Designing an antibody Fv against a Clostridiaceae HEAT repeat protein

The surface this Fv covers is a mostly helical patch on a HEAT repeat domain-containing protein from a Clostridiaceae bacterium. It takes in two helices and the C-terminal tip of the chain, with a few hydrophobic side chains set among lysines, arginines and glutamates. However plausible they look, all the structures and binding effects below are predictions, not measurements.

Target sequence: MFAVTVQKVEKWAQKKKINKLISKGLSSDNKEVRIAAISALGKCGDESAMHQLIGLLRDPDADIRCAVVEALGTMANPRSLEFVKQAMNNESDEKVREKAKWAVNQIREKIAKIEKE

Starting Fv: VH: EVQLQESGPSLVKPSQTLSLTCSVTGDSVTSEARSWIRKFPGNKLEYMGYISRSGSAYYHPSLKSRISITRDTSKNQHYLQLSSVTTEDTATYYCANRALSYWGEGTLVTVSA VL: DIVLTQSPATLSVTPGDSVSLSCRASQSVYGFLHWYQQKSHESPRLLIKYVDERESGIPSRFSGSGSGTDFTLSINSVETEDFGMYFCQQKLSDPQTFGGGTKLEIK

Numbering is sequential along each chain. Antibody residues are labelled heavy or light, and residues without a label belong to the target.

At the start, the light chain covers the helices. Light Y30 lies against H51, R79 and F83, light F32 against P78, and light L92 against R79, while the backbone of light G31 hydrogen-bonds to E82. Light Y50 rests on L81 and I111 and makes a backbone hydrogen bond to K85. Salt bridges join light D52 to K85, light E53 to K85 and R108, and light K91 to E115. The heavy chain holds the tip, K116 and E117, through heavy E32, A33 and R53. Each mutant is built on and compared with the working design, meaning the best one so far.

1. The heavy E32D + light G31R + light D52A mutant is predicted to bind far less avidly than the starting Fv. It has no reliable modelled pose, so only the old contacts offer clues. Alanine at light 52 cannot keep the salt bridge to K85, arginine at light 31 may crowd a backbone that sits close to E82, and aspartate at heavy 32 has less reach toward K116. Any of these could contribute, and none is kept.

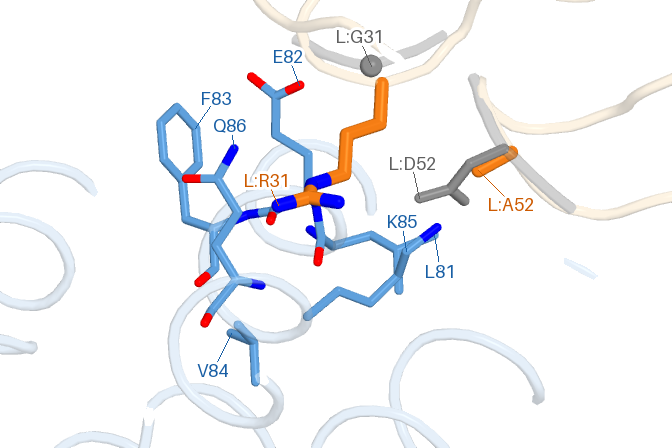
Light G31R and D52A laid onto the earlier design's pose near target E82 and K85, with old side chains gray, new ones orange and target residues blue. In every panel, a dashed line is a polar contact in that particular model; the description keeps to bonds found in a majority of the models.

2. When light K91S is applied, binding is expected to strengthen. This CDR-L3 lysine forms a salt bridge with E115, whereas the serine has no lasting target contact. Elsewhere, light F32 now reaches I111, and framework residue light G68 gains a backbone hydrogen bond to E82. A salt bridge has to repay the cost of stripping water from its charges, and removing the long lysine plausibly lets the light chain settle more favorably. This becomes the working design.

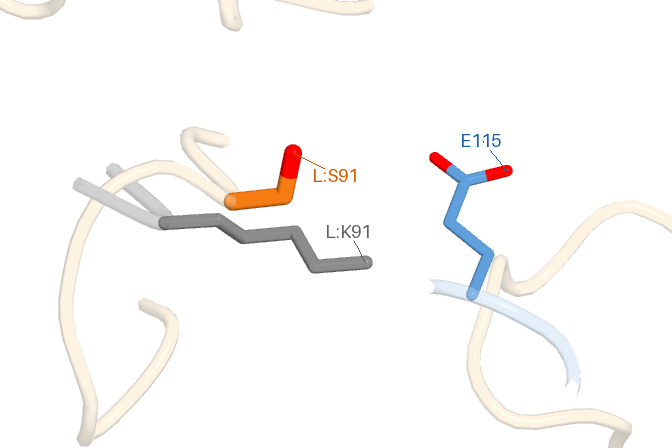
Light K91S shown with target E115.

3. The heavy A33N + heavy R53H mutant, as modelled, binds much less strongly. In the working design, heavy A33 in CDR-H1 pairs backbone to backbone with K116. Heavy R53 in CDR-H2 does the same with E117 and lies against both residues. The mutant cannot be placed on the target with confidence, so a disturbed grip on the tip is only an inference. Both replacements are dropped.

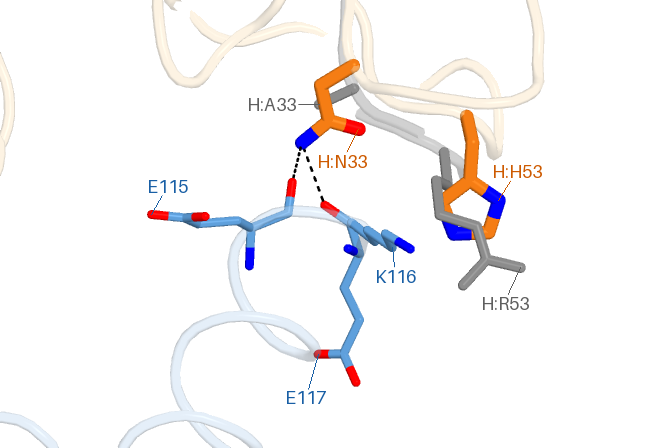
Heavy A33N and R53H shown with target E115, K116 and E117.

4. The heavy S31A + light Y30E + light Y50V mutant is predicted to bind far less avidly than the working design. Light Y30 in CDR-L1 exchanges its packing against R79 and F83 for a salt bridge to R79. In CDR-L2, valine at light 50 keeps L81 and the backbone bond to K85, but loses I111 and a hydrogen bond that the tyrosine now makes to E115. The bond from light G68 to E82 also goes, as does the faint touch of heavy S31 on K116. Losing the aromatic rings is a reasonable explanation, though no replacement is isolated here. The working design stays.

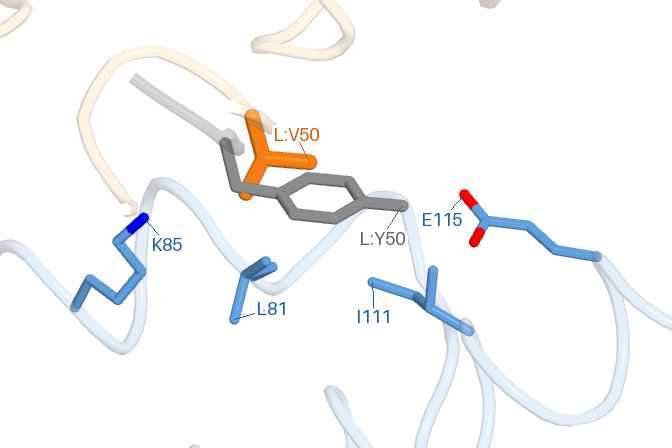
Light Y50V shown with target L81, K85, I111 and E115.

5. With light F32L, binding is expected to persist about unchanged. The phenylalanine in CDR-L1 sits against P78 and I111, while leucine only grazes P78, L81 and I111. Elsewhere, heavy R98 gains a hydrogen bond to the backbone of I114. The changes may offset each other, or the ring may simply contribute little. The replacement is not adopted here.

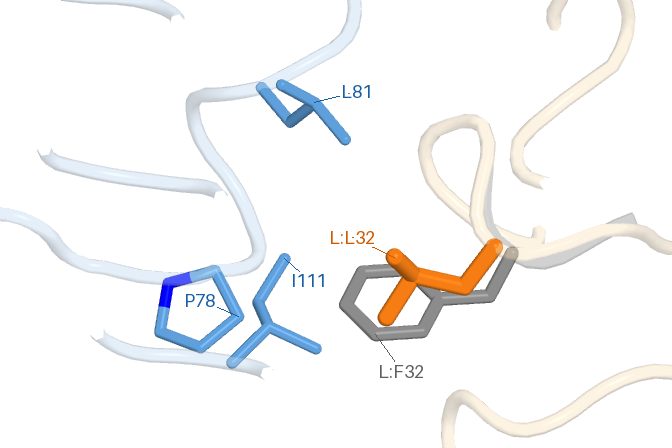
Light F32L shown with target P78, L81 and I111.

6. The heavy A33P + light S93E mutant is predicted to bind more strongly. Heavy 33 gives up its backbone hydrogen bond with K116, and the proline ring instead nestles against E115, K116 and E117. Proline also restricts the backbone, which may hold CDR-H1 in a useful shape. Light 93 in CDR-L3 has no stable contact as either serine or glutamate. The contacts point toward the proline, but a longer-range effect of the new charge cannot be excluded. Both are carried forward.

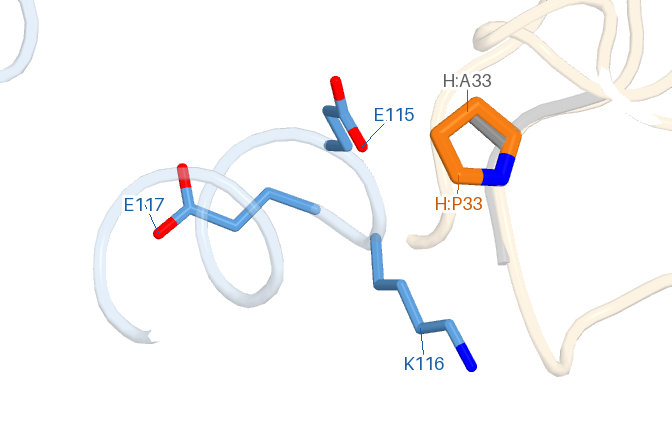
Heavy A33P shown with target E115, K116 and E117.

7. The heavy E32Q + light Y30E mutant is expected to bind less avidly than the working design. Glutamine at heavy 32 only brushes K116, where glutamate rests against it. Glutamate at light 30 again pairs with R79 and loses F83. Light F32 picks up R79 and light Y50 presses against E115, but light E53 loses its salt bridge to K85. The new contacts apparently fail to cover the losses, and the mutant is set aside.

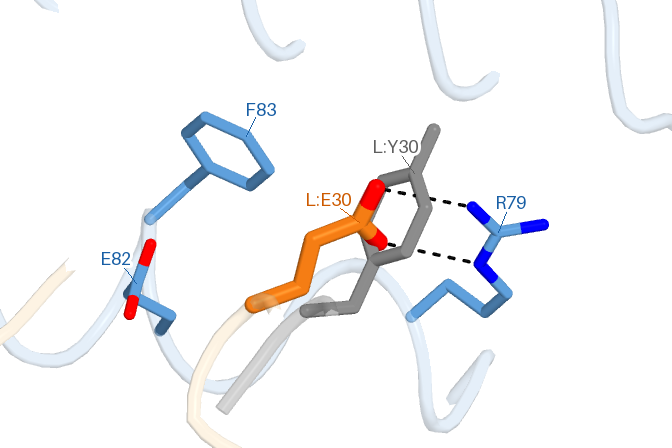
Light Y30E shown with target R79, E82 and F83.

8. When light Y50I + light D52F is applied, predicted binding weakens sharply. The tyrosine spans L81 and I111 and hydrogen-bonds to K85 and E115, whereas isoleucine only skims L81 and K85. Phenylalanine at light 52 can lie along K85 but cannot pair with its charge. Heavy P33 also loses contact with E115. This part of the target seems to need polar partners as well as hydrophobic cover, and neither replacement is kept.

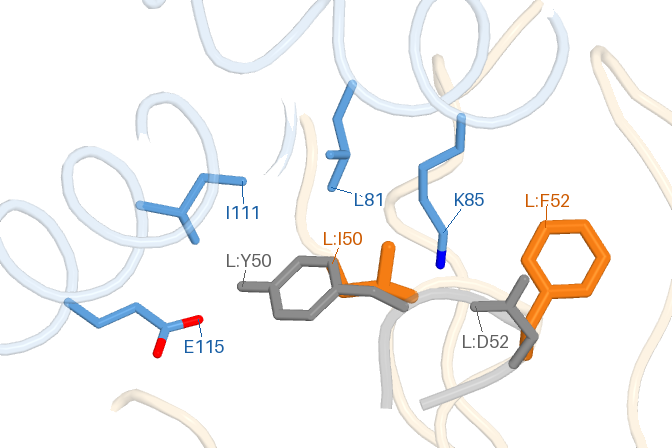
Light Y50I and D52F shown with target L81, K85, I111 and E115.

9. The heavy E32Q mutant, as modelled, binds about as strongly as the working design, which is retained. Contact with K116 becomes marginal at no evident cost, so the charge at this CDR-H1 position looks dispensable. This also clarifies mutant 7, which has the same background: its loss most likely comes from light Y30E, alone or in combination with the glutamine.

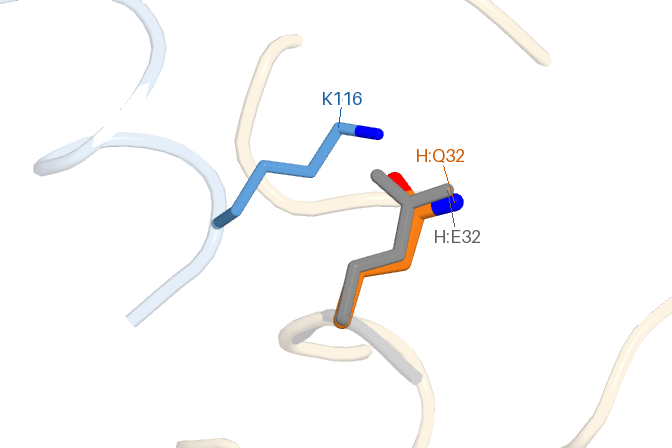
Heavy E32Q shown with target K116.

10. The heavy R98F + light Y30I mutant is predicted to bind far less avidly than the working design. Heavy R98 in CDR-H3 lightly touches I114 and E115 beforehand, and light Y30 covers R79 and F83. No dependable pose emerges for the mutant. Removing a positive charge near the acidic residues of the tip could hurt, as could swapping a flat ring for a branched side chain, but the two cannot be separated. Both are discarded.

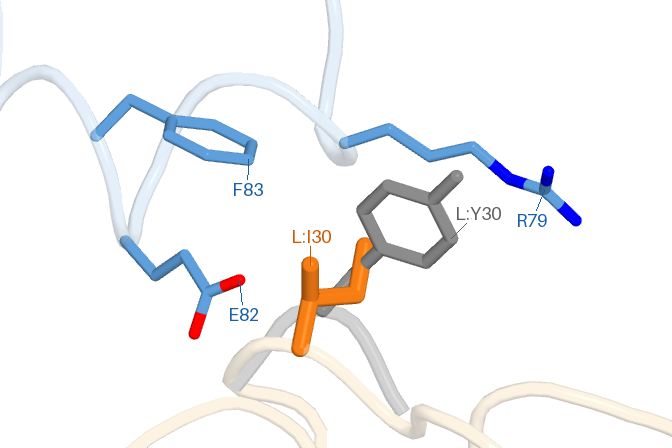
Light Y30I laid onto the earlier design's pose, with target R79, E82 and F83.

11. With heavy S52R + light F32L + light V51A, binding is expected to strengthen. The direct contacts do little to explain this. Heavy 52 in CDR-H2 only grazes E117 before and after, and light 51 in CDR-L2 has no persistent contact in either form. Light 32 trades firm contact with P78 for glancing contact with P78, L81 and I111. The visible gain is that heavy R98 now lies against E115, perhaps through a small shift in the loops. Light F32L alone is neutral on the earlier background, which hints that the other replacements or the combination matter. All three enter the working design.

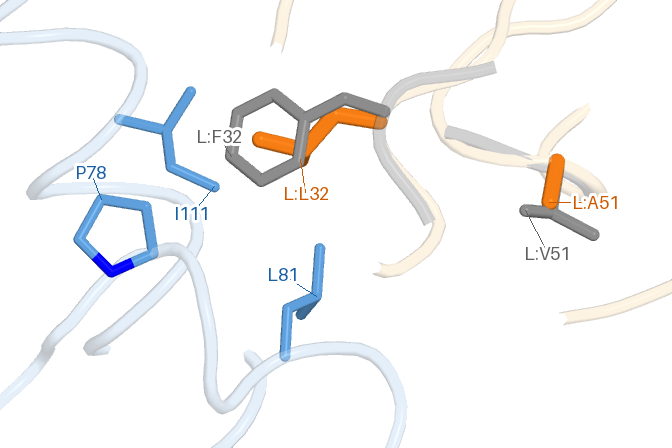
Light F32L and V51A shown with target P78, L81 and I111.

12. The light L92E mutant is predicted to bind less strongly. The CDR-L3 leucine lies against R79, and glutamate turns that contact into a salt bridge. Meanwhile heavy R98 loses its packing against E115, and light G68 loses its bond to E82. As at light 30, offering R79 an acid brings no predicted benefit. A likely reading is that this arginine serves better as a surface to pack against than as a charge partner. The leucine stays.

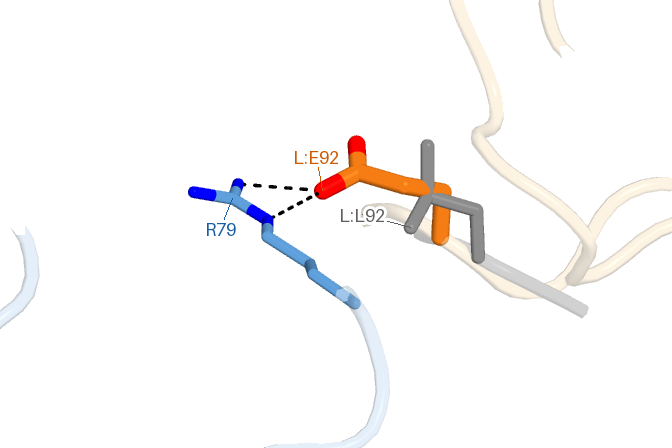
Light L92E shown with target R79.

13. The light Y30W + light Y50Q + light D52F mutant is expected to bind far less avidly than the working design. Tryptophan at light 30 keeps R79 and F83 and extends to target M50 and H51. However, glutamine at light 50 retains only L81, and phenylalanine at light 52 replaces a salt bridge with simple packing. Light E53 loses its bridge to K85 too. The damage around CDR-L2 seems to outweigh anything the larger ring offers, so the value of tryptophan alone remains unknown. Nothing is carried forward.

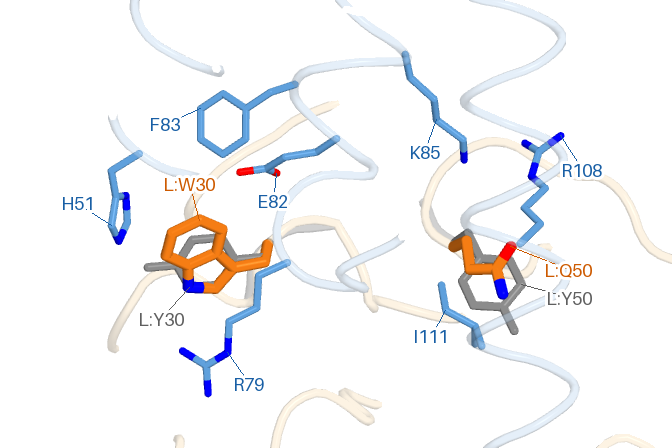
Light Y30W and Y50Q shown with target residues including H51, R79, F83, K85 and I111.

14. When heavy R53Y + light L32I is applied, computed binding weakens. Heavy R53 lies along K116 and E117 and pairs with the E117 backbone, whereas tyrosine keeps only a faint touch on E117. Isoleucine at light 32 sits more firmly on P78 but no longer brushes L81 or I111. The looser hold on the tip is the more obvious suspect, although it is not tested alone. The working design is unchanged.

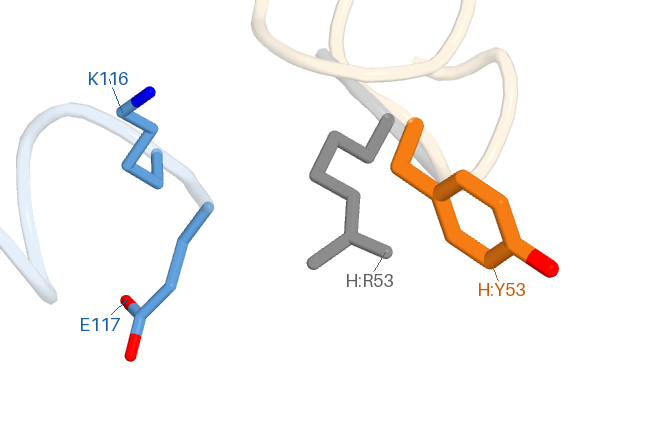
Heavy R53Y shown with target K116 and E117.

15. The heavy R98V + heavy A99R + light G31A mutant, as modelled, binds much less strongly. In the working design, heavy R98 hydrogen-bonds to the I114 backbone, heavy R98 and A99 both contact E115, and the light G31 backbone bonds to E82. The mutant's pose is too uncertain to read. Valine lacks the reach and hydrogen-bond donors of arginine, and the other replacements add bulk where small residues approach the target closely. None is retained.

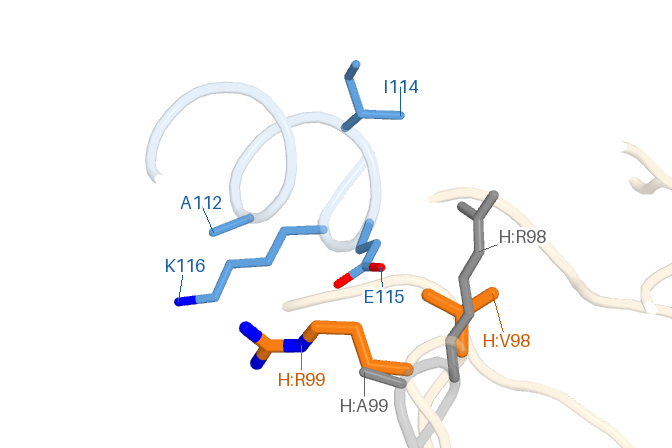
Heavy R98V and A99R shown with target A112, I114, E115 and K116.

16. The heavy R53K + light D52G mutant is predicted to bind far less avidly than the working design. Lysine at heavy 53 keeps its packing and backbone bond with E117 but lets go of K116, which forms a salt bridge with heavy E32. Glycine at light 52 loses the bridge to K85, and the backbone bonds from light G31 and G68 to E82 and from light Y50 to K85 vanish as well. The pattern suggests that light D52 helps seat the surrounding loops, though the lysine may share the blame. Both are dropped.

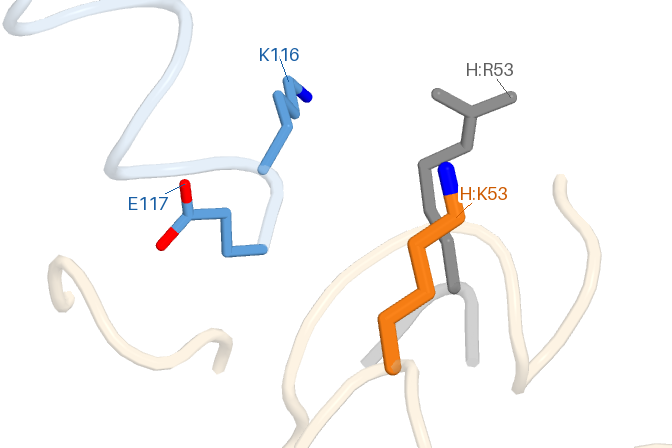
Heavy R53K shown with target K116 and E117.

The best design overall is mutant 11, which is predicted to bind far better than the start and has a confidently modelled interface. It carries heavy A33P + heavy S52R + light F32L + light V51A + light K91S + light S93E.

Final Fv: VH: EVQLQESGPSLVKPSQTLSLTCSVTGDSVTSEPRSWIRKFPGNKLEYMGYIRRSGSAYYHPSLKSRISITRDTSKNQHYLQLSSVTTEDTATYYCANRALSYWGEGTLVTVSA VL: DIVLTQSPATLSVTPGDSVSLSCRASQSVYGLLHWYQQKSHESPRLLIKYADERESGIPSRFSGSGSGTDFTLSINSVETEDFGMYFCQQSLEDPQTFGGGTKLEIK

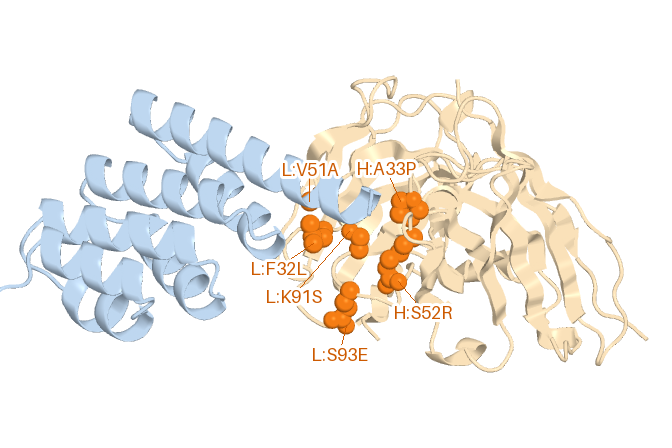
The whole final complex, with the target pale blue, the binder pale orange and side chains that differ from the start as orange spheres.

On the helices, the predictions favor a tyrosine at light 50, whose ring covers L81 and I111 while it also hydrogen-bonds to E115. They favor acids beside it, with light D52 facing K85 and light E53 facing K85 and R108. Around R79 they prefer packing, from an aromatic at light 30 that also reaches F83 and a leucine at light 92. The backbones of light G31 and G68 serve E82, and a small serine is preferred to lysine at light 91.

At the tip, the favored arrangement has proline at heavy 33, arginines at heavy 53 and 98, and alanine at heavy 99, although the evidence for these comes from combined replacements. Heavy 32 tolerates glutamine, and light 32 accepts phenylalanine or leucine. The predictions argue against removing the acid at light 52, giving up the ring at light 50 or, more tentatively, enlarging light G31. They also discourage trading the packing around R79 for a salt bridge.